User: Which surface of elongation factor 1-beta from Nanoarchaeota does this 87-residue minibinder cover?

Target: MGRYVVITLKISPNDVDVDLEKVNEKVKEIIKNFGGQYLSHEIQPIAFGLNSLNVKFLYPDQEFNEEELLNQINSIEGVSSSEVISVSLAQL

Starting binder: SNNAPVRLEVSLSGGGTEARKAIRRVLRDEAVRERIADQFMAAIRANLERRAPRLSPEELAEKRAQLPDYRERILRILLRLARSASQ

A model of the two together, with the target as the first chain:
């Protein structure tokens, strides 16, 4: 079995009425196309009905075009920005 | 309960958007990434030494041999975090 990392994305909507469950479904497809395996998501309340979408996925421990991944996510209707906020490894 | 595998998390998630931007800017400096990786490695070595009495000699030698590669993986993660924000 190859080595993997768990990557956490934080995805921010551009308005309070963005359906983050629909956004998550599109993010799953993008992750699959980049060779990752979706693990989970969390909708995190921020304030005034505004939430963020945090997505965790498994990816082989290798270089990949994260700029292109984030650009594709940012092209989803209702997404203002996206970023990688965490990467985890199995403890040595 | 803690049957879950132990993981090392390298994370910016403790701060707000402006704090994350500031941290990413600092991480663009290779010397900073090297110093942070060394801090991670000190903790990893200490953890490995605490576990050493419960490992076979072969397992311990294998894990010690992996330390340089593990450090390189951490450096790659730090660089990824420095670069991975898009608008």
């Amino acid at each position: 079995m190859g080595r993997y990392v768990v990557i956490t994305l934080k995805i921010s909507p551009n308005d309070v009425d963005v359906d983050l469950e629909k956004v998550n479904e599109k993010v799953k497809e993008i992750i699959k196309n980049f060779g990752g395996q979706y693990l989970s998501h969390e909708i995190q309340p921020i304030a005034f009905g505004l939430n963020s979408l945090n997505v965790k996925f498994l990816y082989p421990d290798q270089e990949f075009n994260e700029e292109e991944l984030l650009n594709q996510i940012n092209s989803i209707e209702g997404v203002s920005s996206s970023e990688v906020i965490s990467v985890s490894l199995a403890q040595l | 309960s803690n049957n879950a595998p132990v993981r090392l998390e390298v994370s910016l998630s403790g701060g707000g958007t402006e704090a994350r931007k500031a941290i990413r800017r600092v991480l663009r400096d290779e010397a900073v990434r090297e110093r942070i990786a060394d801090q991670f490695m000190a903790a990893i070595r200490a953890n490995l030494e605490r576990r050493a009495p419960r490992l076979s000699p072969e397992e311990l030698a294998e894990k010690r041999a992996q330390l340089p590669d593990y450090r390189e993986r951490i450096l790659r993660i730090l660089l990824r975090l420095a670069r991975s924000a898009s608008q």

Advisor: It covers the target's last strand and tail, roughly S82 to L92. The binder pairs its own strand with that backbone, while its helices cover the target's hydrophobic V84, V87, L89 and L92 and reach the charged R3, D61 and E83. Every structure and outcome here is computed, with nothing measured in an assay.

User: The first step makes binder mutations V10->I, A19->E, R54->G and Y70->M. Is this variant worse at binding than the start?

Advisor: Yes, it is predicted to be far worse, so the start remains the working design. Binder Y70 lies against target L89 and L92 and hydrogen-bonds to the A90 backbone. Methionine lacks its ring and hydroxyl, a plausible cost, though four mutations and no reliable pose leave the cause open.

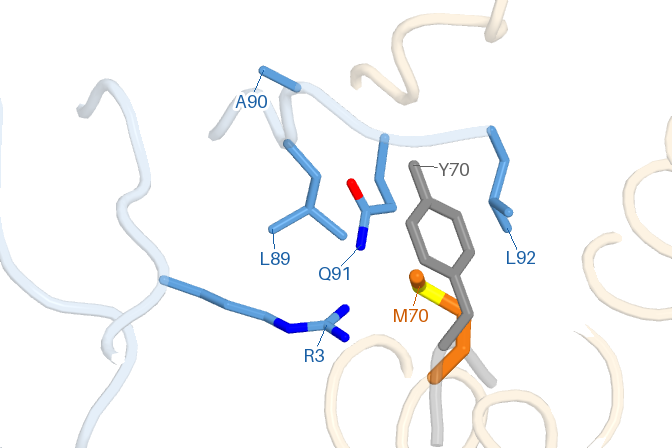
Y70->M near target L89, A90 and L92, with the old side chain gray, the new one orange and target residues blue. The close-ups each come from a single predicted structure, whose polar contacts are dashed; a bond that most other predictions lack is treated as absent in the text.

User: Which way do R7->F and Y70->M shift affinity?

Advisor: Sharply downward, in the prediction, with no dependable pose. Binder R7 hydrogen-bonds to target S88 and rests against L89. Phenylalanine cannot supply side-chain hydrogen bonds, but its effect is inseparable from that of Y70->M.

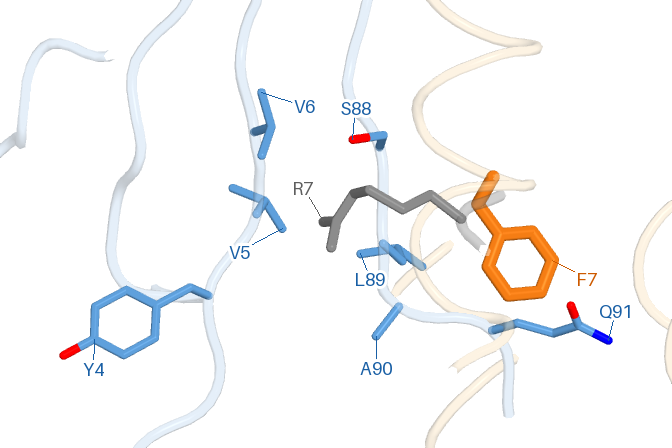
R7->F laid onto the earlier pose, near target S88 and L89.

User: Up, down or flat: how do R7->W and L8->I affect binding?

Advisor: Down, by a large predicted margin, and the placement becomes uncertain. Tryptophan may lose arginine's bonds to target S88, while isoleucine may disturb binder L8's backbone pairing with target L89.

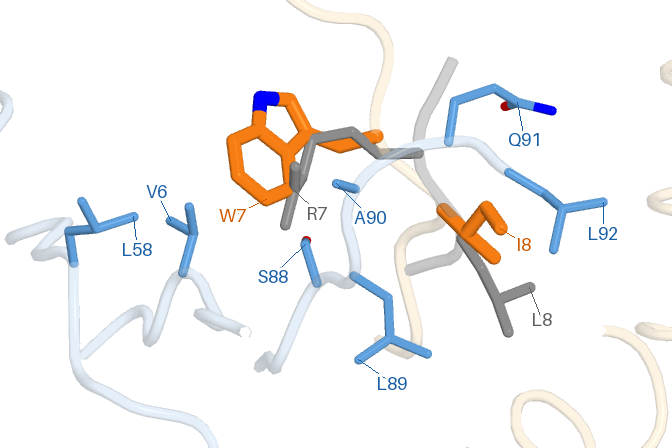
R7->W and L8->I beside target S88, L89 and A90.

User: Is the variant with S11->L and N47->H worse than the working design?

Advisor: Yes, its predicted binding is much worse, with no clear pose. Binder S11 only grazes target I85 and S86, while N47 hydrogen-bonds to target Q91. Added bulk on the strand or an altered bond to Q91 could be responsible.

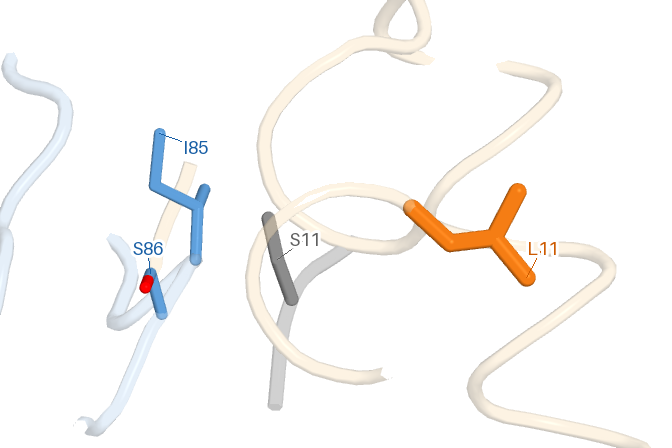
S11->L laid onto the earlier pose, beside target I85 and S86.

User: Predict how K63->Q and L81->F shift affinity.

Advisor: Predicted affinity drops steeply. Binder K63 touches target L92, and L81 nestles against target V84 and I85. A rigid aromatic ring may fit that patch poorly, but there is no trustworthy pose to show it, and K63->Q may contribute.

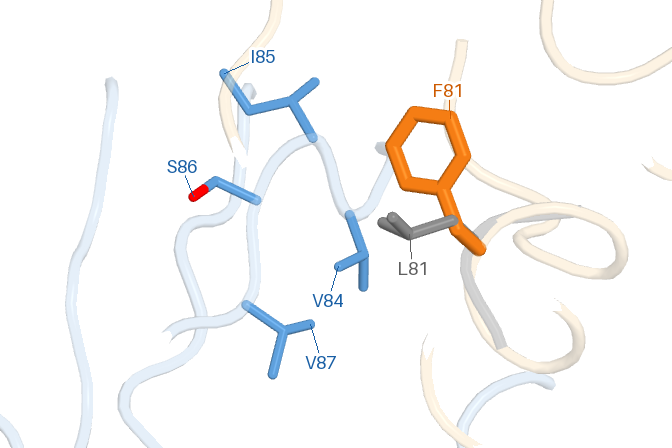
L81->F laid onto the earlier pose, near target V84 and I85.

User: Up, down or flat for E9->R?

Advisor: Far down, as modelled, with no settled pose. Binder E9 touches and hydrogen-bonds to target S86. Arginine replaces a negative hydrogen-bond acceptor with a longer, positive donor, so glutamate's charge or bonding probably matters here.

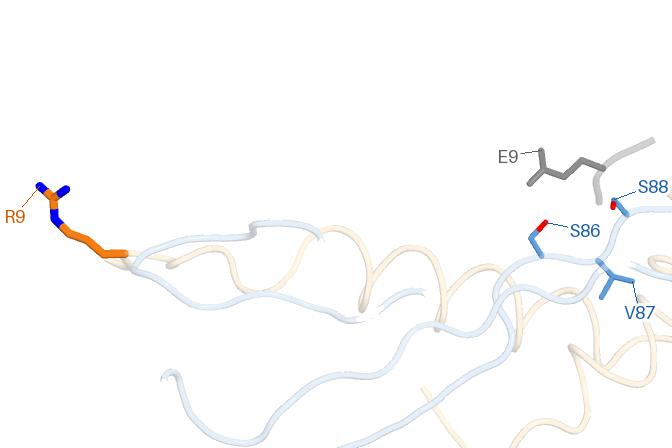
E9->R laid onto the earlier pose, opposite target S86, V87 and S88.

User: Is L8->I alone worse?

Advisor: Yes, it is predicted to bind far worse and cannot be placed reliably. Binder L8 pairs with target L89 through its backbone, which isoleucine also offers, so contacts do not explain this. Branching nearer the backbone may upset the binder's own packing.

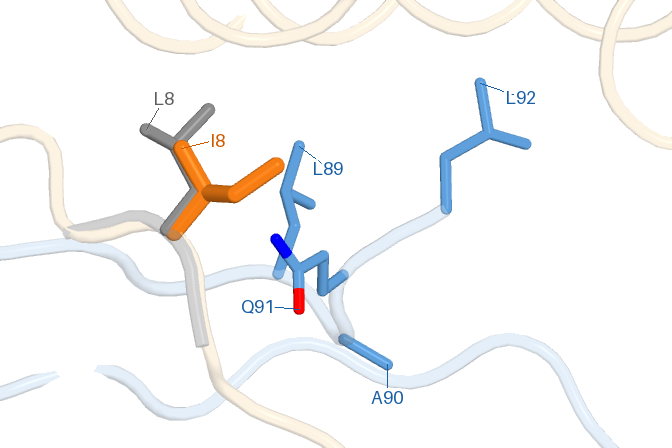
L8->I beside target L89 through L92.

User: Where do R7->S, L12->F, D69->G and R73->F move affinity?

Advisor: Strongly downward, by prediction, leaving no credible pose. Binder D69 and R73 form salt bridges with target R3 and D61, respectively, which neither replacement can keep. Binder R7's bonds to target S88 and L12's pairing with target I85 are also at risk, so blame stays unassigned.

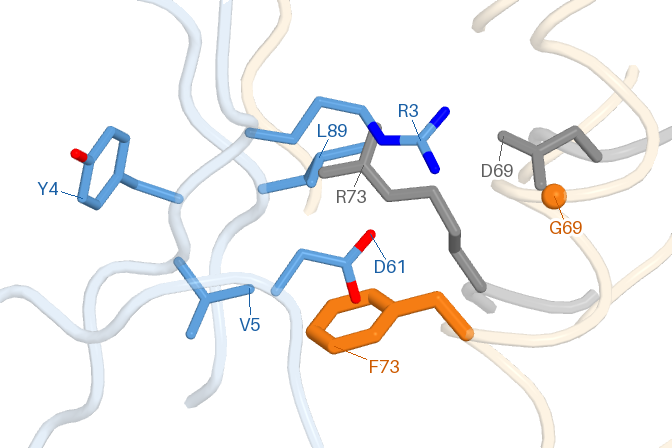
R73->F and D69->G near target R3, D61 and L89.

User: Up, down or flat with L12->T, G16->E, I77->L and S86->D?

Advisor: Down, with a large computed loss and an unresolved pose. Binder I77 covers target V87 and L89, and binder S86 bonds to target N74 and S82. Leucine changes shape and aspartate adds charge at these sites, but neither effect is isolated.

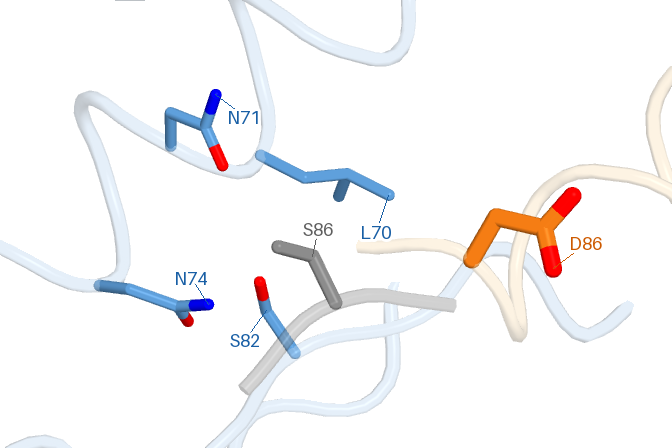
S86->D laid onto the earlier pose, near target L70, N74 and S82.

User: Is the variant with L8->M, S11->I, E18->F and L55->M worse?

Advisor: Yes, expected binding is far weaker, and its pose is doubtful. Binder E18 and L55 have no lasting target contact, so suspicion leans toward the strand mutations, opposite target L89, I85 and S86.

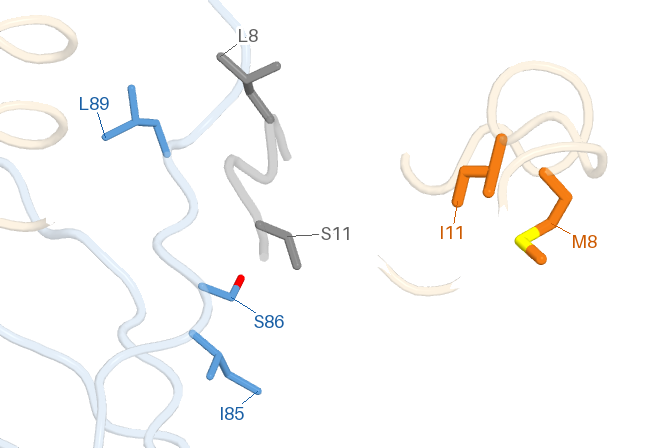
L8->M and S11->I laid onto the earlier pose, beside target I85, S86 and L89.

User: Predict the direction for V10->I alone.

Advisor: Upward; predicted affinity rises, and this becomes the working design. Binder I10 keeps valine's backbone pairing with target V87, so no new contact explains the gain. Isoleucine also suits strands, and its extra carbon may improve local packing. The first step's loss therefore probably involves its other mutations.

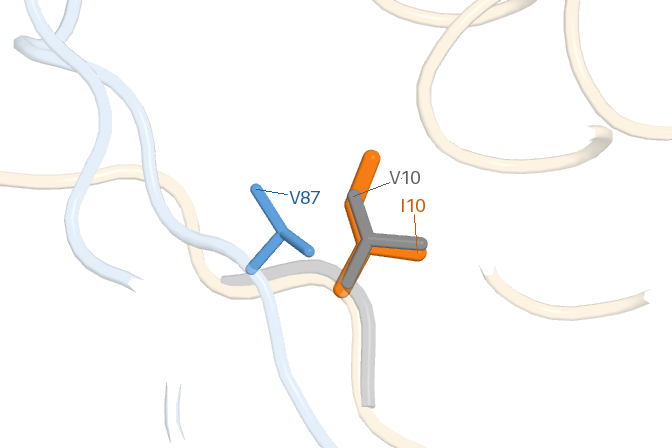
V10->I opposite target V87.

User: Up, down or flat when R73->A is added?

Advisor: Down, heavily, in the prediction, with no convincing pose. Binder R73 forms a salt bridge with target D61 and lies against R3 and L89. Alanine has neither the charge nor the reach, which apparently outweighs any relief from repulsion by target R3.

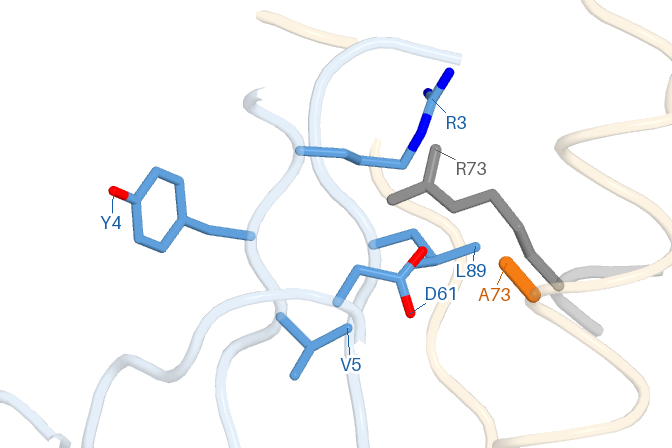
R73->A near target R3, D61 and L89.

User: Do V6->M and N47->H make binding worse?

Advisor: Yes, far worse as modelled. Binder V6 and N47 both hydrogen-bond to target Q91, V6 through its backbone, and neither replacement holds a steady contact. Binder R7 also loses its bond to the target's S88 backbone and its packing against S88 and L89. Although binder L8 gains packing against L89, this end of the strand seems to loosen.

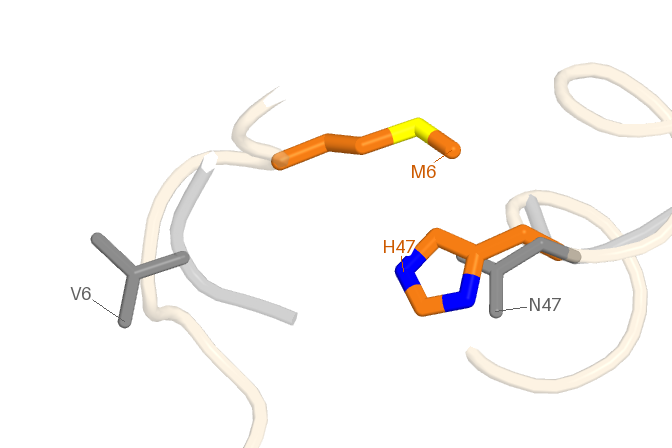
V6->M and N47->H, with the old binder laid onto the new pose and no target residues drawn.

User: Which way does affinity go with V6->T, L67->Y, I77->T and S86->T?

Advisor: Downward; a large drop is predicted, with no firm placement. Binder L67 meets target L92, and I77 meets target V87 and L89. Bulkier tyrosine and smaller, polar threonine may suit those hydrophobic contacts poorly, though the other mutations also alter residues that pair with target backbone.

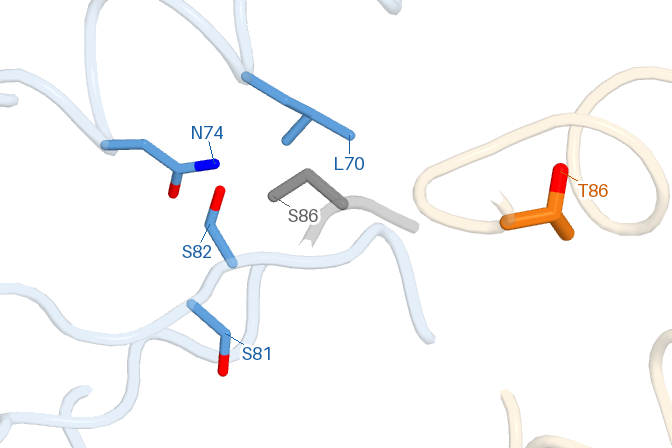
S86->T laid onto the earlier pose, near target L70, N74 and S82.

User: Up, down or flat for L8->T, I10->F, Q66->I and S86->Q?

Advisor: Far down, by prediction, and the new contacts are unknown. Binder L8, I10 and S86 pair with the backbone of target L89, V87 and S82, respectively, while Q66 touches target L92. Resizing several side chains could strain that pairing.

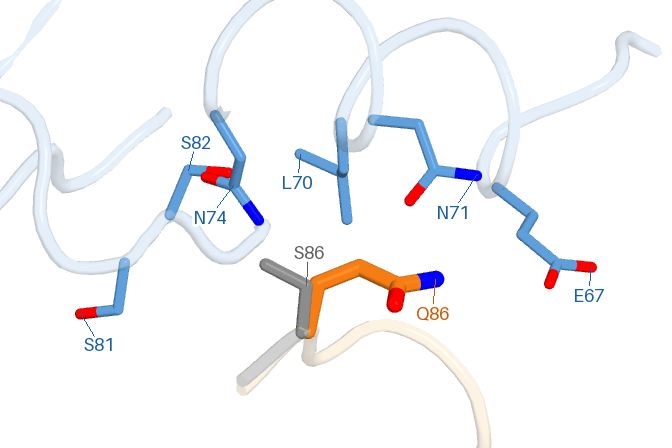
S86->Q near target L70, N74 and S82.

User: Is the variant with T17->A, I44->V, N47->H and R54->G worse?

Advisor: No, it is predicted to bind better, and all four join the working design. Binder H47 keeps the hydrogen bond to target Q91 and also packs against it, as a polar ring can. The smaller V44 only brushes target L92, binder R7 gains contact with target V6, and positions 17 and 54 still lack steady contact. No mutation earns sole credit, and N47->H also appears in two losing variants, so context seems to matter.

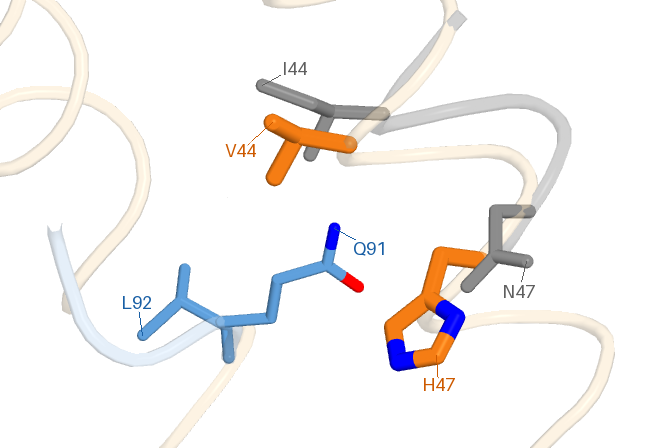
N47->H and I44->V beside target Q91 and L92.

User: Predict the direction for S13->A and L75->A.

Advisor: Upward; affinity is expected to rise, and both are kept. Binder position 13 just skims target I85 before and after, and position 75 makes no steady contact. The contacts leave this gain unexplained.

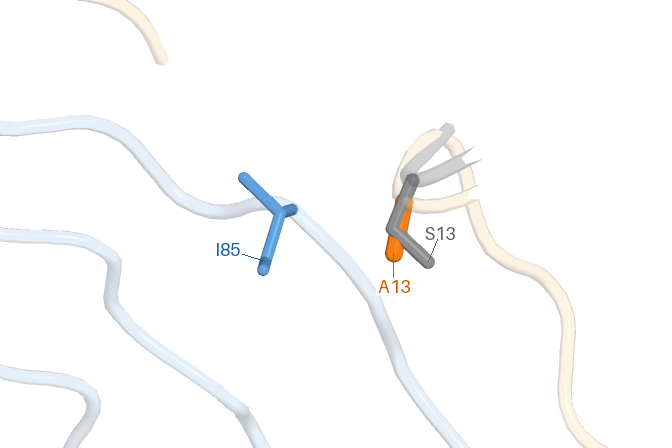
S13->A beside target I85.

User: Which design is best overall, and what does this target want?

Advisor: The best carries V10->I, S13->A, T17->A, I44->V, N47->H, R54->G and L75->A. It has a confidently modelled interface and is predicted to bind far better than the start.

Final binder: SNNAPVRLEISLAGGGAEARKAIRRVLRDEAVRERIADQFMAAVRAHLERRAPGLSPEELAEKRAQLPDYRERIARILLRLARSASQ

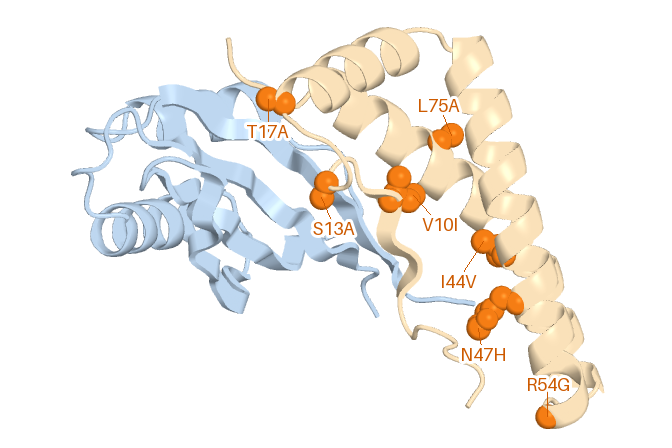
The final complex, with the target pale blue, the binder pale orange and side chains that differ from the start as orange spheres.

The predictions favor backbone pairing from binder V6, L8, I10 and L12 to target Q91, L89, V87 and I85. Single mutations support leucine over isoleucine at binder position 8, glutamate over arginine at 9, isoleucine over valine at 10, and a long, positive arginine at 73, facing target D61.

Less directly, they favor hydrophobic binder L67, Y70, I77 and L81 over the target's strand and tail, and hydrogen-bonding side chains at binder 7, 47 and 86. Binder R20 and R24 complement target E83, though neither is varied, and binder D69 complements target R3. The predictions argue against stripping salt bridges or loading the strand with aromatic residues, although the aromatics appear only alongside other mutations.